Scientist: The target is a STAS/SEC14 domain-containing protein from Chloroflexota: MEYSIAPSDDGKYIILKVVGQFGRQQALQYHLEAHRMGRQMGIDRFLLDFSEGRNTDTVLRHYTFVSQDMRHPEINLDARIAMLVNPYDHSHDFIEAMLKHEGVDVALFYDVQAAVAFLNKA

The starting binder is a nanobody: QVQLVESGGGLVQAGGSLRLSCTASGRTLDDYAIAWFRQAPGKERDRVSAIDWRVGYTWYHDSVKGRFTISRDNAKNTVYLQMNSLKPEDTAVYYCAATSDFFNSDPEAVDYWGQGTQVTVSS

Structure prediction before any mutation:
Amino acid sequence: MEYSIAPSDDGKYIILKVVGQFGRQQALQYHLEAHRMGRQMGIDRFLLDFSEGRNTDTVLRHYTFVSQDMRHPEINLDARIAMLVNPYDHSHDFIEAMLKHEGVDVALFYDVQAAVAFLNKA
Amino acid sequence: QVQLVESGGGLVQAGGSLRLSCTASGRTLDDYAIAWFRQAPGKERDRVSAIDWRVGYTWYHDSVKGRFTISRDNAKNTVYLQMNSLKPEDTAVYYCAATSDFFNSDPEAVDYWGQGTQVTVSS
Repeated sequence: MEYSIAPSDDGKYIILKVVGQFGRQQALQYHLEAHRMGRQMGIDRFLLDFSEGRNTDTVLRHYTFVSQDMRHPEINLDARIAMLVNPYDHSHDFIEAMLKHEGVDVALFYDVQAAVAFLNKA
Repeated sequence: QVQLVESGGGLVQAGGSLRLSCTASGRTLDDYAIAWFRQAPGKERDRVSAIDWRVGYTWYHDSVKGRFTISRDNAKNTVYLQMNSLKPEDTAVYYCAATSDFFNSDPEAVDYWGQGTQVTVSS
């Protein structure tokens, strides 16, 4: 598993890219790191690129991540979040649904240009 | 080895309903999801719905949300697909599948396939 976290070229959003297989502990780590960078740089918009990543956790561990780990106080629930995913990968549907229920401005995308357009809305 | 036997297919008029059943035998299903795939003529196999055996979490393809309901009966090792408000585009061979990866709808991630049951929806 490899990941990278950096601001976009225009500085308007944080890009998290994950490649390869990952689990609950690794997911919490890179989410916290991305949100810390956003806070430090004053950026509240995130492109989470999971299109080349695969979560290998069981359904139960995935549910625990969404219901407990995403409640970590360093996770910015006022952020706008675009999740770029592989069309066969449904592991992020839970995260999107729960975050939308909490009022977070989040959506899933299969196309990077659509994801960036969503992040750049006023 | 896991064996999957489907039943409940048939011919129905548009707007009608059918209930498919998939009974599993062999090993315990605790680490599996059971899914329904369908294949229309000239098309790829596409995942329609899935249920995780251990916790019962469900997934539906957007084309069937609100019309189809997946459920399980742990005592009978059986998964059901209740199909309501059927449309001609639902016509396909429906396959029961077992996979260890609930979140992956790629047919190549399937560990075991059933033989399939034909569903035909006439206009």

Where do they meet?

Colleague: The target offers a helical patch with Val59, His62 and Phe94, beside loops bearing Arg54, Tyr88, His90 and Ser91. Numbering runs sequentially along each chain, with no antibody scheme. The binder's CDR2 rests on target Val59, Phe94 and His90, while its CDR3 reaches Val59, makes a salt bridge with Arg54 and pairs with the backbone of Tyr88 and His90. The structures and the effect of every swap are computed, not measured.

Scientist: If N104Y were the only difference from the starting binder, would binding remain the same?

Colleague: No, it is predicted to increase. Asn104 in CDR3 only grazes target Arg54 and Tyr88, whereas tyrosine lies against both and against Asp89. The broad ring probably spans space that the short amide leaves open. Binder Val55 eases off target Val59, but the swap is carried forward.

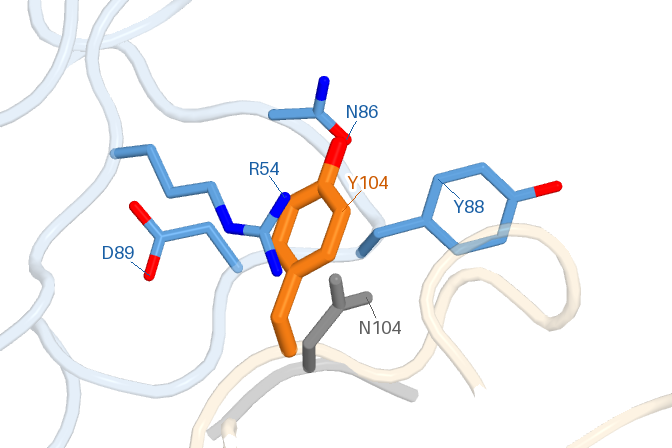
N104Y near target Arg54, Tyr88 and Asp89, with the old side chain gray, the new one orange and target residues blue. These views use one predicted model apiece and draw its polar contacts as dashes; the text goes by what most predictions agree on, which may be fewer bonds.

Scientist: Characterise the binding outcome of W53E+R54E in CDR2.

Colleague: Predicted binding improves, and both swaps stay. Neither binder Trp53 nor binder Arg54 has a steady partner. The new Glu54 rests on target Thr58 and hydrogen-bonds to it and to the Leu60 backbone, while Glu53 just brushes Thr58. A carboxylate suits hydroxyl and backbone donors, though neither swap is tested alone.

CDR3 adjusts too. Binder Tyr104 gains packing and a hydrogen bond to the backbone at target Asn55, and binder Asp106 forms a salt bridge with target Arg54. Binder Tyr104, Ser105 and Pro107 give up some contact with target Tyr88.

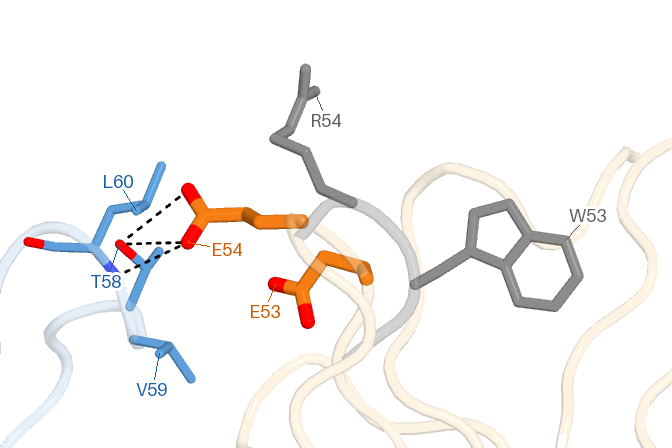
W53E+R54E beside target Thr58, Val59 and Leu60.

Scientist: Would the A109S variant be preferred over the best design so far?

Colleague: No; they are expected to bind about equally, so Ala109 stays. Alanine and serine both merely skim target Arg54 from this CDR3 position, and the added hydroxyl appears to find nothing useful to do.

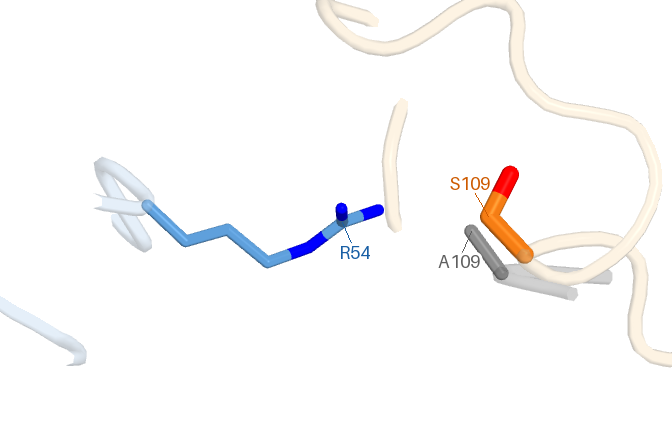
A109S with target Arg54.

Scientist: If the next step changed only D101E+F103H+D106E, would binding remain the same?

Colleague: No, modelled binding increases, and all three CDR3 swaps are kept. Both glutamates preserve the salt bridges to target Arg54 with a longer reach, and Glu106 still lies against target Tyr88. Binder His103 retains the phenylalanine's packing against target His62 and Ser91 and its backbone pairing with His90. It sheds packing against target Val59, His90 and Phe94, but its polar ring adds a hydrogen bond to the Asp57 backbone.

Binder Tyr104 and Ser105 also regain their lost contacts with target Tyr88, while binder Glu54 loses its bond to target Leu60, and Tyr104 its packing against target Asn55. Better polar geometry may explain the gain, but the credit belongs to the group.

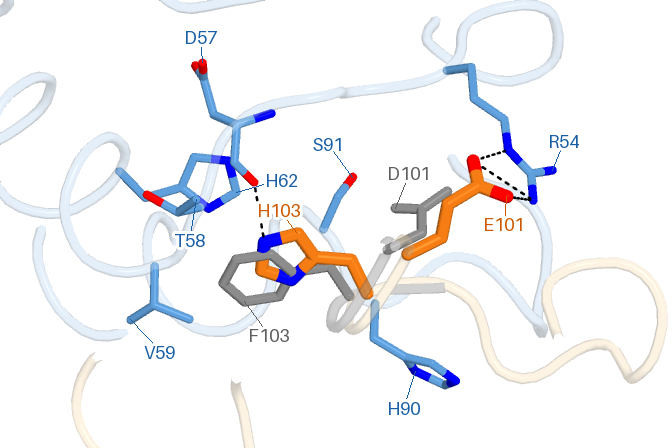
F103H and D101E among target Arg54, Asp57, Val59, His62, His90 and Ser91.

Scientist: How would you characterise E101I+Y104R+E106F?

Colleague: Predicted binding is severely impaired, so the swaps are dropped. They remove both acids that pair with target Arg54 and replace the tyrosine lying against it with another positive charge. Lost attraction and added repulsion are plausible causes, but the variant cannot be placed reliably, so its own contacts are unknown.

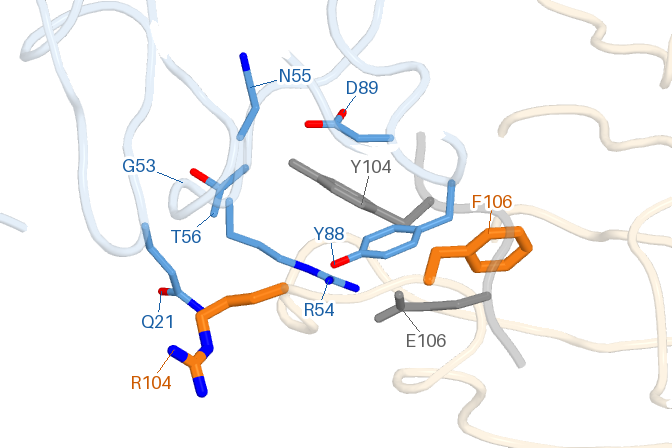
Y104R and E106F laid onto the earlier design's pose, near target Arg54, Asn55, Tyr88 and Asp89.

Scientist: Would Y57L+E101A+S105F be preferred for engaging the target?

Colleague: No, the best design so far is expected to bind far better. In that design, binder Tyr57 covers target Val59 and Phe94, binder Glu101 pairs with target Arg54, and binder Ser105 hydrogen-bonds to target Tyr88 and His90. This step takes away a ring, a charge and a small hydroxyl together. No dependable arrangement emerges, and the blame cannot be divided.

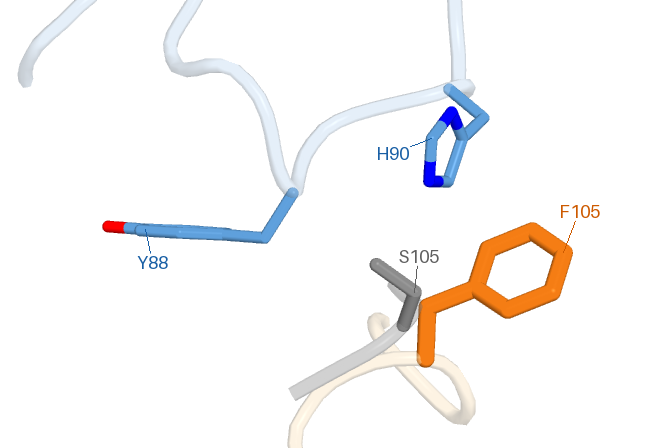
S105F overlaid on the earlier design's pose, with target Tyr88 and His90.

Scientist: With Y104M+S105D as the only difference, would binding hold steady?

Colleague: No, it is predicted to fall sharply. Methionine lacks the flat ring that Tyr104 lays against target Arg54, Tyr88 and Asp89, and has no hydroxyl to offer the Asn55 backbone. Aspartate brings a negative charge to the target loop carrying Asp89. Either could hurt, but the modelled complex is too uncertain to say which.

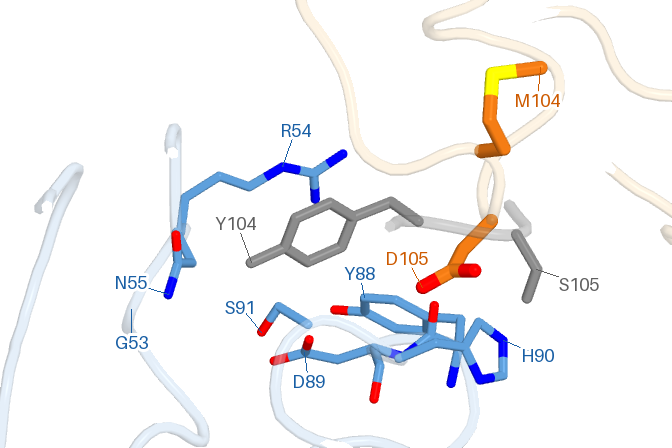
Y104M+S105D placed on the earlier design's pose, beside target Arg54, Asn55, Tyr88, Asp89 and His90.

Scientist: Describe the outcome of W59E+F102L.

Colleague: Computed binding is much weaker, and neither swap is kept. Binder Trp59 rests against target His90, and binder Phe102 against target Val59. Trading these rings for an acid and a smaller aliphatic group probably loses surface contact, although there is no trustworthy placement to confirm that.

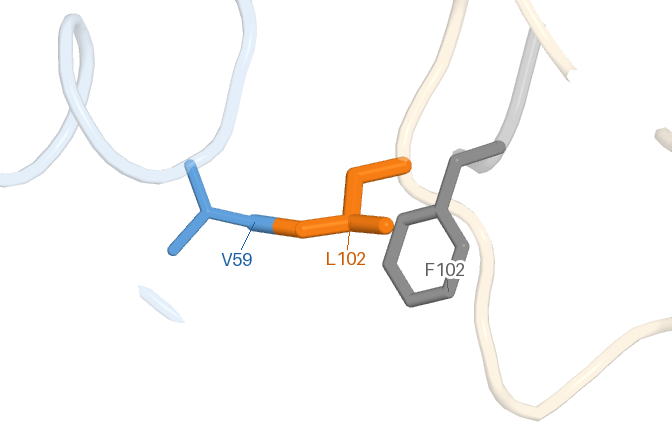
F102L next to target Val59.

Scientist: Would V55I+E108R be favored over the best design so far?

Colleague: Yes, it is predicted to bind better, and both swaps are carried forward. Val55 in CDR2 hardly reaches target Val59, whereas isoleucine, one carbon larger, settles against it. Binder position 108 has no steady contact as either glutamate or arginine. The hydrophobic contact is the visible explanation, but an effect of the charge reversal cannot be excluded.

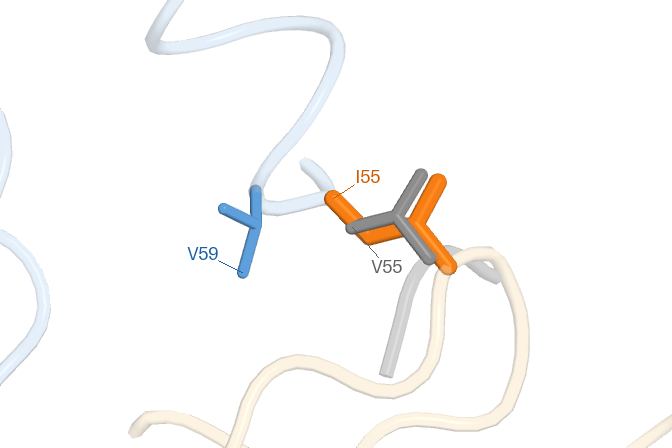
V55I next to target Val59.

Scientist: If only D52Q+F102H changed, would binding stay the same?

Colleague: No, the prediction is a large decrease, with no clear binding arrangement. Binder Asp52 only brushes target Val59, while binder Phe102 sits against it. Polar histidine may be a poorer partner for valine, or the longer, neutral glutamine may disturb CDR2. As before, Phe102 is not changed alone.

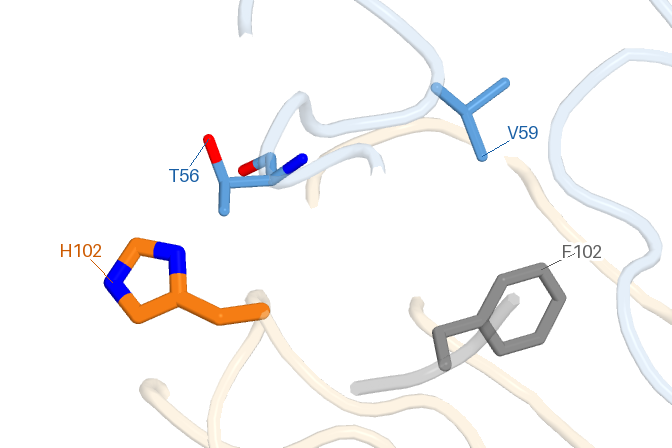
F102H laid onto the earlier design's pose, near target Thr56 and Val59.

Scientist: Characterise the outcome of Y57Q+H103L+S105N.

Colleague: Modelled binding is greatly impaired. Glutamine removes the ring covering target Val59 and Phe94. Binder His103, which by now touches target Val59 as well, hydrogen-bonds to the Asp57 backbone, something a leucine side chain cannot do. Asparagine is polar like serine, but needs more room beside target His90. The new contacts are unresolved, so each remains only a possible cause.

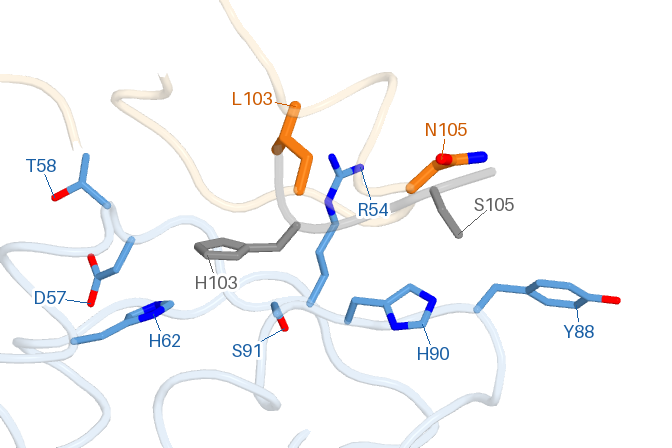
H103L and S105N with target Asp57, His62, Tyr88, His90 and Ser91.

Scientist: Would the E54I+S105D variant be preferred?

Colleague: No, the best design so far is predicted to bind much better. Binder Glu54 lies against target Thr58 and Leu60 and hydrogen-bonds to Thr58, a bond that isoleucine's side chain cannot make. Binder Ser105 again becomes an acid. With no reliable model of the complex, S105D is a recurring suspect but not an isolated one.

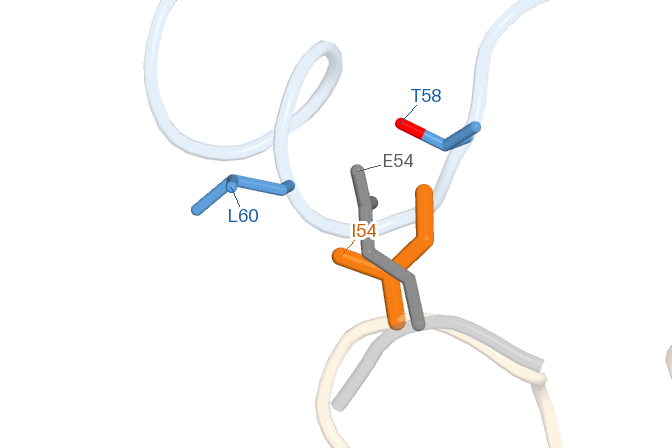
E54I overlaid on the earlier design's pose, with target Thr58 and Leu60.

Scientist: If S105Y were the only difference, would binding remain the same?

Colleague: No, this swap alone is expected to weaken it greatly, leaving the binder without a settled placement. Ser105 pairs backbone to backbone with target Tyr88 and hydrogen-bonds to His90. I infer that such a close approach needs a small side chain. That also fits the steps containing phenylalanine, aspartate or asparagine here, all larger than serine.

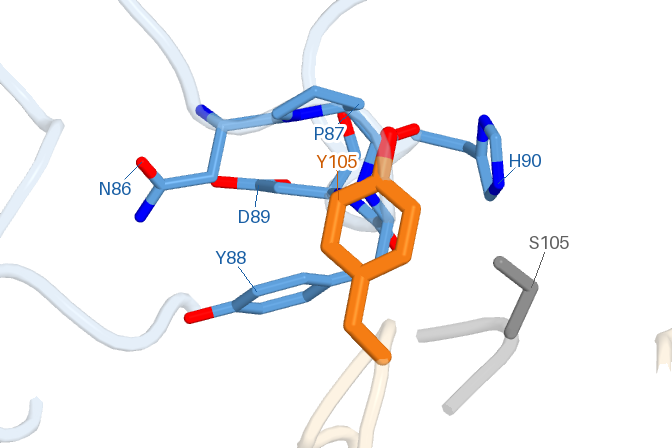
S105Y placed on the earlier design's pose, along target residues Asn86 to His90.

Scientist: What is the binding outcome of Y57V+E101D?

Colleague: Predicted binding is strongly impaired. Binder Val57 still touches target Val59 but no longer reaches Phe94, while binder Asp101 keeps the salt bridge to target Arg54. Binder Ile55 also loses its packing against target Val59, as does binder Tyr104 against target Tyr88. The missing ring seems the likelier cause, though the shorter acid could shift CDR3.

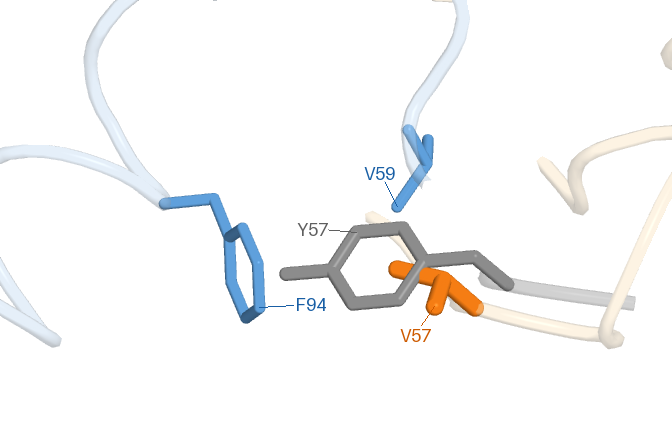
Y57V with target Val59 and Phe94.

Scientist: Would Y57R be preferred over the best design so far?

Colleague: No, the design with tyrosine is computed to bind far better. Arginine is long, but offers a flexible, charged group to the nonpolar target Val59 and Phe94, and the variant finds no convincing fit. An aromatic ring probably spans that pair best, consistent with the steps containing leucine, glutamine or valine here.

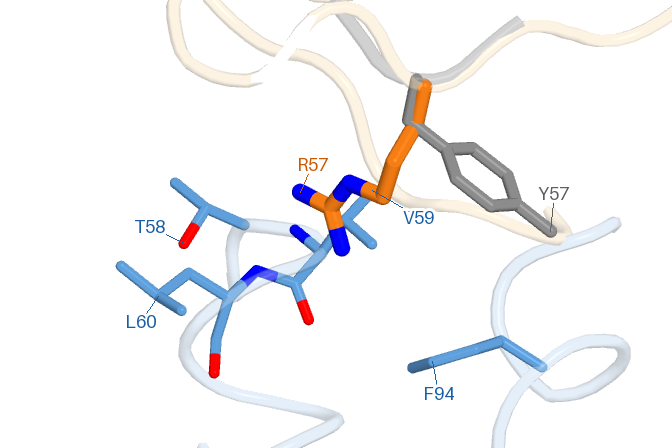
Y57R laid onto the earlier design's pose, near target Thr58, Val59, Leu60 and Phe94.

Scientist: Which design is best overall?

Colleague: The one carrying W53E+R54E+V55I+D101E+F103H+N104Y+D106E+E108R: QVQLVESGGGLVQAGGSLRLSCTASGRTLDDYAIAWFRQAPGKERDRVSAIDEEIGYTWYHDSVKGRFTISRDNAKNTVYLQMNSLKPEDTAVYYCAATSEFHYSEPRAVDYWGQGTQVTVSS

It is predicted to bind far better than the start, and its interface is modelled with confidence.

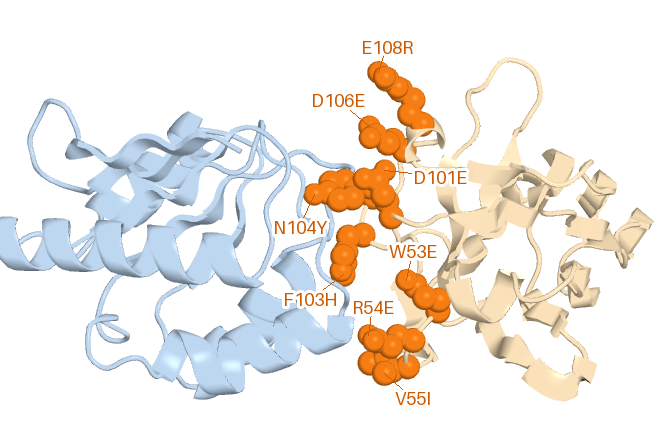
The whole final complex, with the target pale blue, the binder pale orange and side chains that differ from the start as orange spheres.

Scientist: What does this target want from a binder?

Colleague: The predictions favor a hydrophobic cover over target Val59, made of binder Ile55, Phe102 and Tyr57, with that tyrosine's ring extending to target Phe94. Polar partners suit the border, where binder Glu54 bonds to target Thr58 and binder His103 to the target Asp57 backbone.

Around target Arg54 they favor acids at binder positions 101 and 106, and a tyrosine at 104 that also reaches target Asn55, Tyr88 and Asp89. Binder His103 and the small Ser105 pair with the backbone of target His90 and Tyr88, while binder Trp59 rests on His90.

Single swaps support the choice of Tyr57, Tyr104 and Ser105; the other preferences rest on grouped swaps and contacts. The predictions argue against enlarging binder Ser105 or replacing the ring of Tyr57 and, more tentatively, against removing the other aromatic contacts or the acids facing target Arg54 and Thr58.